# An antibody against a DUF3168 domain-containing protein: the interface, change by change

The surface covered by this antibody is a continuous patch on a DUF3168 domain-containing protein from Eubacteriales. It consists of the N-terminal helix, the glycine-rich loop after it and the start of the next strand. The helix is rich in charged and polar side chains, the loop offers mostly backbone, and a few greasy residues lie between them.

Target sequence: MDNQINDLIKRLRLSSTLGGIKFALAYPYSRRPCTLSSRVAVIVPESMELESIGVDCLDYAGKAAIGINLFSPYRLGSPSAFDTMQKIVEQAITPMVTKIYVSPLETDESTECYRLKAVLTFDVDLSKEEENE

Starting antibody, heavy-chain and light-chain variable domains: VH: EVQLVQSGAEVKKPGESLKISCKASGYRLSYYWRGWVRQMPGKGLEWMGIIGSGDSLTRYSPSFQGQVTISADKSISTAYLQWSSLKASDTAMYYCARAPLLSFAFDYWGQGTLVTVSS VL: DIQMTQSPSSLSASVGDRVTITCQASQDTDGFLNWYQQKPGKAPKLLIYDADSLETGVPSRFSGSGSGTDFTLTISSLQPEDIATYYCQQDNSRSPFTFGQGTKVEIK

Residues are numbered sequentially along each chain. All structures here are computed models, and each verdict on binding was inferred from those models, not measured.

In the starting model, the heavy chain lay along the target's helix, touching D2, N6, K10 and L14. The light chain sat over R13 and the loop from S15 to K22. Each variant below is compared with the reference, the best design up to that point.

## 1. Heavy-chain S103F/F104L with light-chain D30V/D91K

Heavy-chain S103, in CDR-H3, grazed the target's R13, while F104 beside it packed against R13 and L14. Light-chain D30 in CDR-L1 lay against G20. Light-chain D91 in CDR-L3 held R13 twice, through a backbone hydrogen bond and a salt bridge.

The S103F/F104L/D30V/D91K form of the binder was predicted to grip the target far less tightly, so the reference stayed. The model gave no reliable placement, so new contacts cannot be read. D91K probably contributed, since it set a positive charge where a negative one had faced R13, but the four changes were not separated.

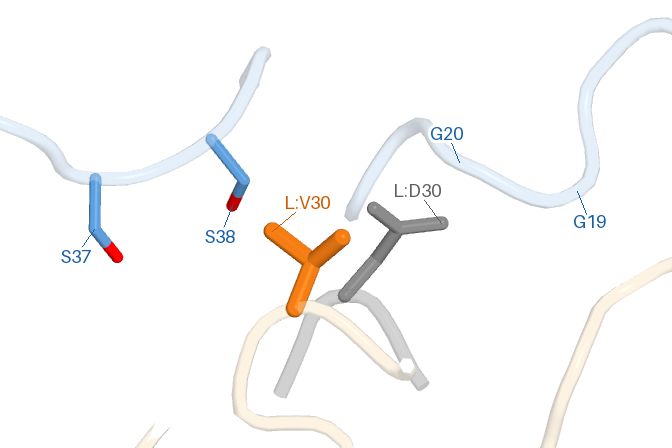
Close-up of light-chain D30V laid onto the earlier design's pose, with the old side chain in gray, the new one in orange and target residues G19, G20, S37 and S38 in blue. Each close-up shows one of several predicted models, with close polar atoms joined by dashes; the text counts only contacts that most of the models share.

## 2. Heavy-chain S53D with light-chain D30Y/R94A

Heavy-chain S53 in CDR-H2 only brushed K10 of the target. Light-chain D30 lay on G20, and light-chain R94 in CDR-L3 packed on G19.

S53D/D30Y/R94A yielded a binder that, compared to the reference, was predicted to grip the target about as firmly; it was not carried forward. D53 formed a salt bridge with K10, and Y30 still covered G20. A94 touched S16 and G19 only lightly, and the light-chain D91 backbone hydrogen bond to R13 was lost. The new charge pair may have been offset by these losses.

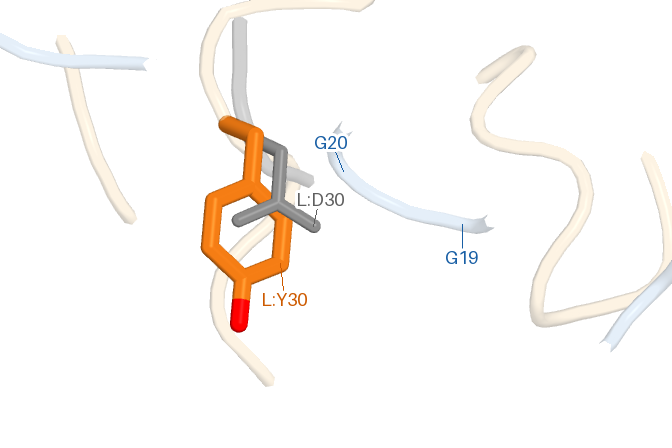
Close-up of light-chain D30Y near target residues G19 and G20.

## 3. Heavy-chain L29P/S30N/Y31M with light-chain F32L

Three neighbours in CDR-H1 changed. L29 touched E133 slightly, S30 made a backbone hydrogen bond to N6 and packed on N132, and Y31 hydrogen-bonded to D2 while packing on D2 and N6. Light-chain F32 in CDR-L1 covered R13, G20, I21 and K22.

For the L29P/S30N/Y31M/F32L variant, binding to the target probably deteriorated badly, and the reference was kept. No trustworthy arrangement of the complex emerged. Proline restricts the backbone, which may have disturbed CDR-H1, though no single change can be blamed.

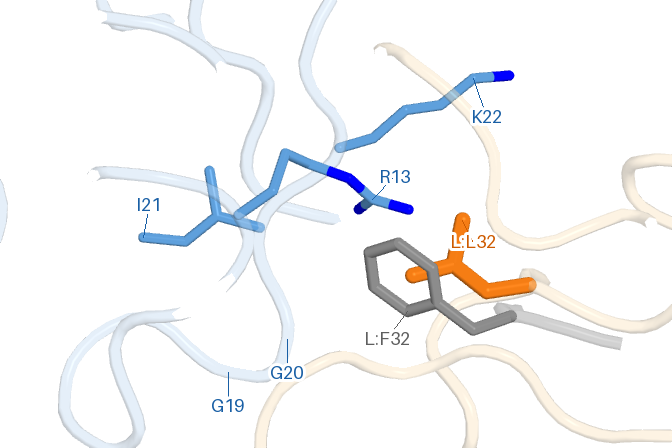
Close-up of light-chain F32L near target residues R13, G19, G20, I21 and K22.

## 4. Heavy-chain L57I with light-chain F32L/D91E

Heavy-chain L57 in CDR-H2 packed on K10 and L14. Light-chain F32 covered R13, G20, I21 and K22, and light-chain D91 paired with R13 through both backbone and side chain.

The interface with the target after L57I/F32L/D91E was predicted to be less stable, and the reference stayed in place. I57 kept K10 but lost L14, L32 kept only K22, and E91 retained the salt bridge without the backbone hydrogen bond. Heavy-chain D55 gained packing on K10. The likeliest reason is the shrunken contact area, part of it from swapping an aromatic ring for leucine.

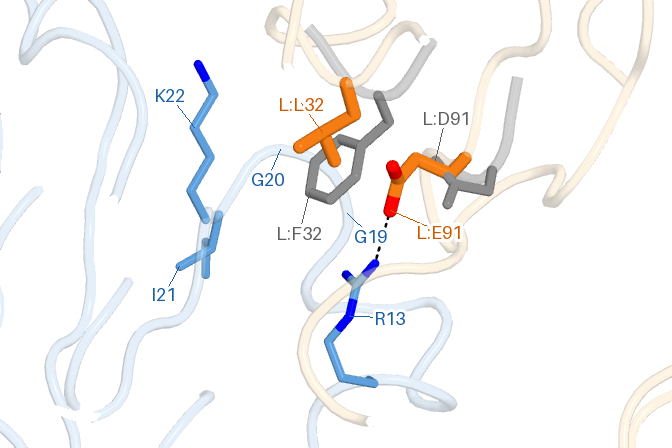
Close-up of light-chain F32L/D91E near target residues R13, G19, G20, I21 and K22.

## 5. Heavy-chain G52I with light-chain G31K/R94P

Heavy-chain G52 in CDR-H2 skimmed K10, and light-chain G31 in CDR-L1 skimmed K22. Light-chain R94 packed on G19.

With G52I/G31K/R94P, the binder was expected to bind the target much less strongly, so the reference did not change. The contacts could not be modelled with confidence. Two glycines had been given bulky side chains, which may not have fitted, but the changes came together.

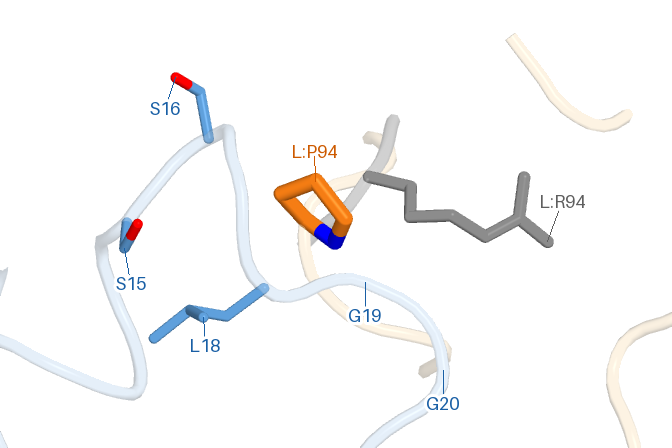
Close-up of light-chain R94P near target residues S15, S16, L18, G19 and G20.

## 6. Heavy-chain F104V

This variant carried one change. Heavy-chain F104, in CDR-H3, packed on R13 and L14 of the target.

After F104V, the binder was predicted to hold on to the target more tightly than the reference did, and it became the new reference. V104 made only light contact with R13, so the listed contacts do not explain the gain. Relief of crowding by a smaller side chain is one possibility.

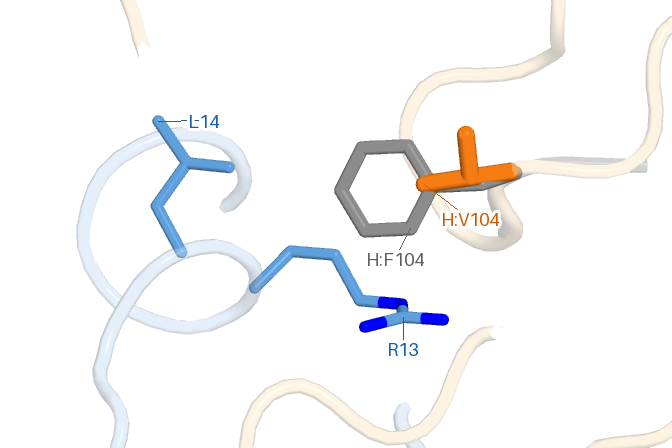
Close-up of heavy-chain F104V near target residues R13 and L14.

## 7. Heavy-chain R28N/Y31R/S53G with light-chain R94N

In the new reference, heavy-chain R28 formed a salt bridge with E133. Y31 hydrogen-bonded to D2 and packed on N6, and S53 made a backbone hydrogen bond to K10. Light-chain R94 lay lightly against S16, G19 and G20.

The R28N/Y31R/S53G/R94N form was predicted to grip the target less tightly, and the reference was retained. R31 gained a salt bridge with D2, G53 kept its backbone bond and N94 packed on G19. However, N28 held nothing steadily, and light-chain F32 came off R13. The loss of the R28 charge pair is a plausible cause, though not an isolated one.

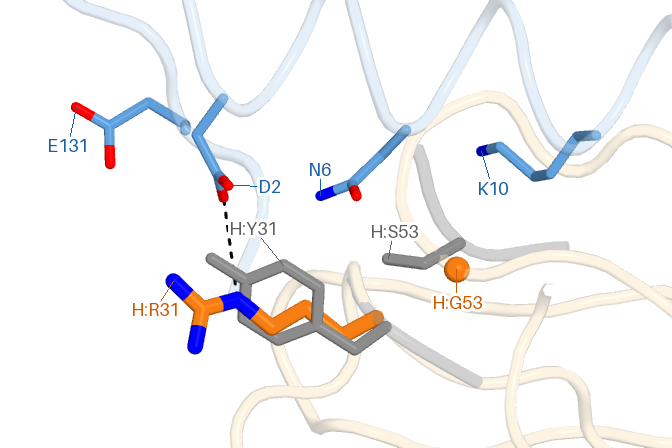
Close-up of heavy-chain Y31R/S53G near target residues D2, N6, K10 and E131.

## 8. Heavy-chain Y31D/W33F/S53D/L57H

All four changes fell in CDR-H1 and CDR-H2. Y31 bonded to D2 and packed on N6, W33 and L57 both packed on K10 and L14, and S53 used its backbone to reach K10.

Y31D/W33F/S53D/L57H yielded a binder predicted to grip the target more firmly than the reference, which it replaced. D31 hydrogen-bonded to N6, and F33 packed on K10, R13 and L14. D53 formed a salt bridge with K10, despite lying near the like-charged E133. H57 spread over D7, K10 and R11. Heavy-chain R28 now paired with D2, while D55 lost its salt bridge with K10 and its unfavourable closeness to D7. Better charge matching along the helix is a reasonable inference for the set as a whole.

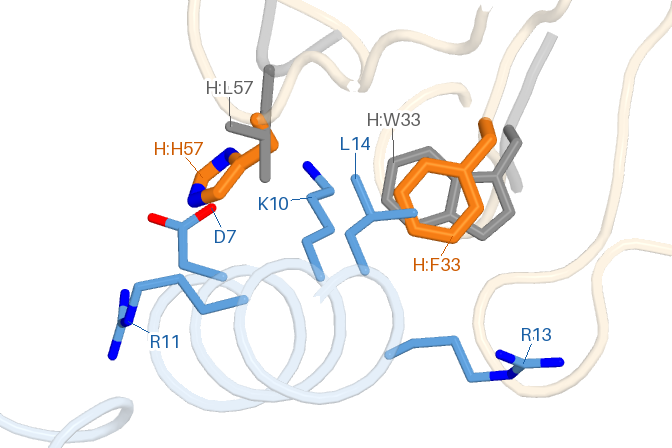
Close-up of heavy-chain W33F/L57H near target residues D7, K10, R11, R13 and L14.

## 9. Heavy-chain L101F/S103A with light-chain S93I/R94P

Heavy-chain L101 in CDR-H3 packed on N6, I9 and K10, and S103 grazed R13. Light-chain S93 in CDR-L3 hydrogen-bonded to the backbone of S15, and R94 lightly touched S16 and G19.

For the L101F/S103A/S93I/R94P variant, binding to the target probably deteriorated sharply; the reference stood. The predicted pose was too uncertain to interpret. Isoleucine cannot replace serine's hydrogen bond, which may have mattered among the four changes.

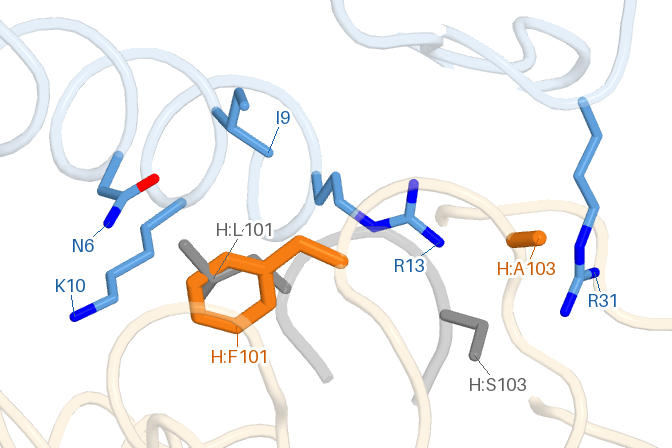
Close-up of heavy-chain L101F/S103A near target residues N6, I9, K10, R13 and R31.

## 10. Heavy-chain S30N with light-chain F32K/S93L

Heavy-chain S30 made a backbone hydrogen bond to N6. Light-chain F32 covered R13, G20, I21 and K22, and S93 bonded to the backbone of S15.

The interface with the target after S30N/F32K/S93L was predicted to be far less stable, leaving the reference unchanged. The model did not settle on a dependable interface. F32K replaced an aromatic ring with a positive charge beside R13 and K22, a likely but unisolated problem.

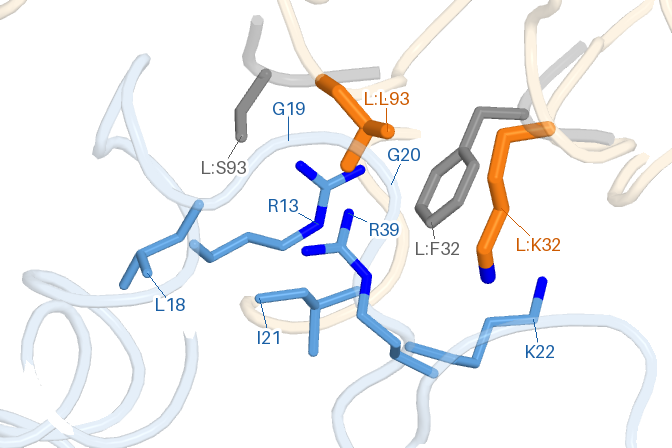
Close-up of light-chain F32K/S93L laid onto the earlier design's pose, with target residues R13, L18, G19, G20, I21, K22 and R39.

## 11. Heavy-chain D31Y/R59K with light-chain D50G/S93V

D31Y restored the starting residue at a position hydrogen-bonded to N6. Heavy-chain R59 in CDR-H2 bonded to the backbone of L14 and packed on it. Light-chain D50 in CDR-L2 just reached K22, and S93 bonded to the backbone of S15.

With D31Y/R59K/D50G/S93V, the binder was expected to bind the target much less strongly, and the reference was kept. Its new contacts could not be assigned reliably. Valine lacks the hydroxyl that S93 used, one possible factor among four.

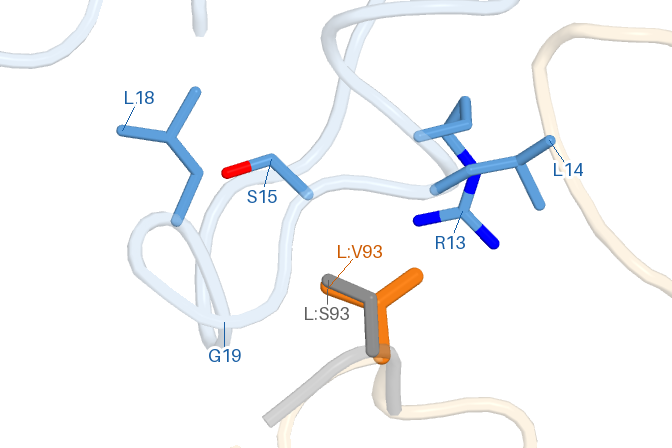
Close-up of light-chain S93V near target residues R13, L14, S15, L18 and G19.

## 12. Light-chain D30Y/D91T/R94A

Light-chain D30 packed on G20. D91 held R13 by a backbone hydrogen bond and a salt bridge, and R94 made slight contact with S16 and G19.

After D30Y/D91T/R94A, the binder was predicted to hold on to the target more tightly than the reference did, and it took over as reference. Y30 stayed on G20, T91 kept the backbone bond and added a side-chain hydrogen bond to R13, and A94 remained a light contact. Heavy-chain F33 lost R13 and light-chain F32 lost G20, so the contacts do not clearly account for the gain.

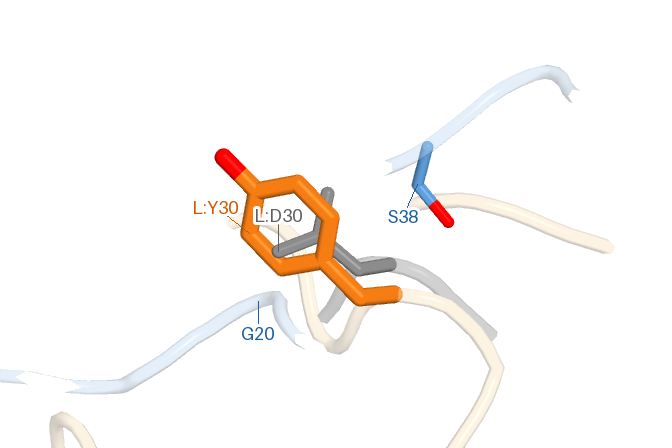
Close-up of light-chain D30Y near target residues G20 and S38.

## 13. Light-chain S93Y

Only light-chain S93 changed, the residue whose side chain hydrogen-bonded to the backbone of S15.

The S93Y form of the binder was predicted to grip the target far less tightly, and the reference held. Y93 made no lasting contact, and light-chain F32 lost its packing on R13. The larger tyrosine probably did not fit where serine had.

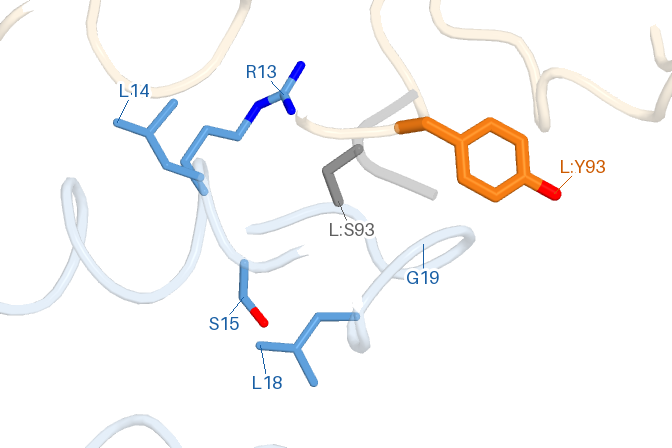
Close-up of light-chain S93Y near target residues R13, L14, S15, L18 and G19.

## 14. Heavy-chain D53E/L102D with light-chain S93R

Heavy-chain D53 formed a salt bridge with K10. L102 in CDR-H3 packed on I9 and F23 and made a backbone hydrogen bond to R13. Light-chain S93 bonded to the backbone of S15.

D53E/L102D/S93R yielded a binder predicted to grip the target far less firmly than the reference, which remained. No interface could be modelled convincingly. L102D put a charge against greasy I9 and F23, a probable contributor, though the changes were not tested apart.

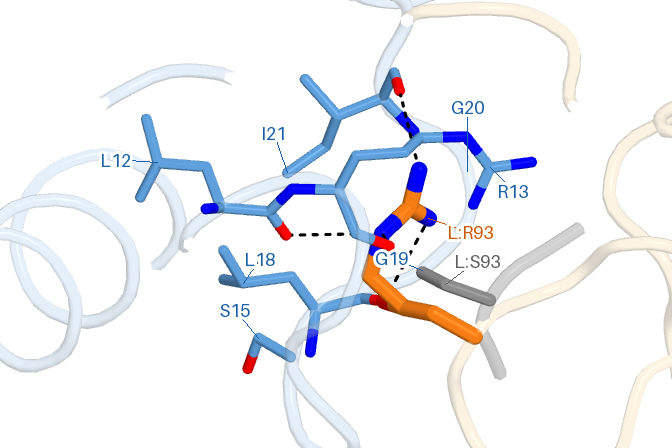
Close-up of light-chain S93R near target residues L12, R13, S15, L18, G19, G20 and I21.

## 15. Light-chain S93F

Again only light-chain S93 changed, with its hydrogen bond to the backbone of S15.

For the S93F variant, binding to the target probably deteriorated greatly, so the reference stayed. F93 packed on L12, R13 and F23, and there was new packing by heavy-chain F33 on R13, heavy-chain L102 on A24 and light-chain A94 on S16. Gone were the serine's bond, heavy-chain R59's bond to the L14 backbone, and the packing of light-chain F32 on R13 and N92 on G19. The bulky ring seems to have gained contacts by displacing established ones.

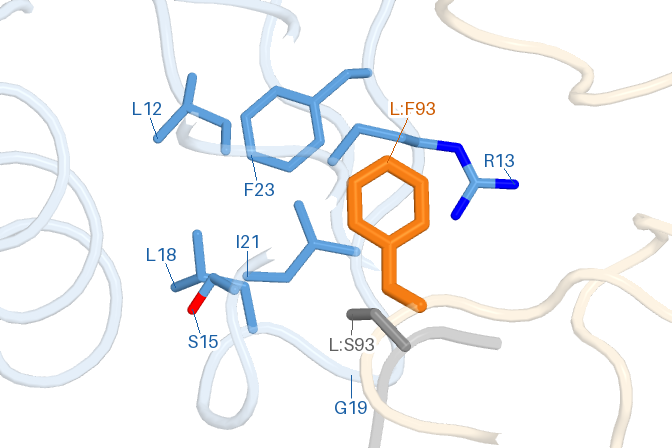
Close-up of light-chain S93F near target residues L12, R13, S15, L18, G19, I21 and F23.

## 16. Heavy-chain D53H/H57Y/S103Y with light-chain S93W

Heavy-chain D53 paired with K10, H57 packed on D7, K10 and R11, and S103 grazed R13. Light-chain S93 bonded to the backbone of S15.

The interface with the target after D53H/H57Y/S103Y/S93W was predicted to be far less stable, and the reference was not replaced. The placement was again too doubtful to yield contacts. D53H removed the negative charge facing K10, which may have hurt, but its share is unknown.

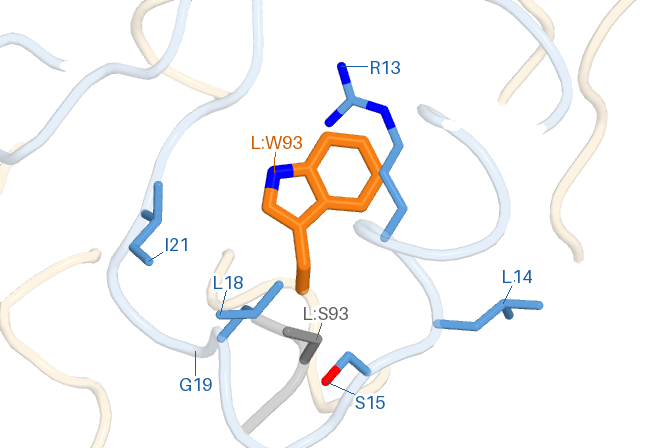
Close-up of light-chain S93W near target residues R13, L14, S15, L18, G19 and I21.

## The design that came out ahead

The overall best was the variant from section 12. It combined heavy-chain Y31D/W33F/S53D/L57H/F104V with light-chain D30Y/D91T/R94A, and was predicted to bind far better than the starting antibody.

Final antibody, heavy-chain and light-chain variable domains: VH: EVQLVQSGAEVKKPGESLKISCKASGYRLSDYFRGWVRQMPGKGLEWMGIIGDGDSHTRYSPSFQGQVTISADKSISTAYLQWSSLKASDTAMYYCARAPLLSVAFDYWGQGTLVTVSS VL: DIQMTQSPSSLSASVGDRVTITCQASQDTYGFLNWYQQKPGKAPKLLIYDADSLETGVPSRFSGSGSGTDFTLTISSLQPEDIATYYCQQTNSASPFTFGQGTKVEIK

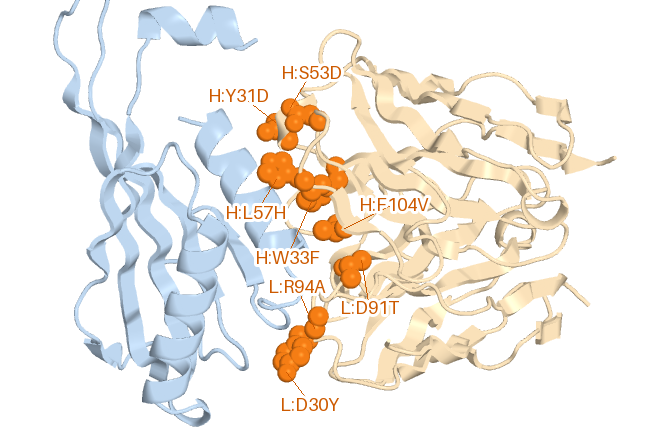
The whole final complex, with the target in pale blue, the binder in pale orange and the side chains that differ from the start as orange spheres.

## What this target wants from a binder

The predictions favor a heavy chain that matches the charges on the target's helix. An acid at heavy-chain position 53 suits K10, although glutamate there failed in a mixed variant. R28 can pair with D2, D31 can bond to N6, and histidine at 57 can lie across D7, K10 and R11. These choices did well together, so their separate worth is unknown.

Around I9 and F23, the models favor keeping greasy L102. At 104, small valine beat phenylalanine in a direct comparison. R59 is best left alone, since its side chain holds the L14 backbone and its one replacement, lysine, appeared only in a failed combination.

On the light chain, position 93 gives the clearest lesson: keep the small, polar serine that reaches the S15 backbone. Tyrosine and phenylalanine each failed alone, and every other replacement failed in company. An aromatic at 32 is favored over R13, I21 and K22; leucine and lysine appeared only in losing variants. At 91, threonine served R13 well within a winning set, whereas lysine and glutamate came with losses. Tyrosine at 30 and alanine at 94 were tolerated twice, while proline at 94 twice accompanied failure.

Above all, the predictions advise against bulk at light-chain 93, and they show that added packing does not guarantee a better interface.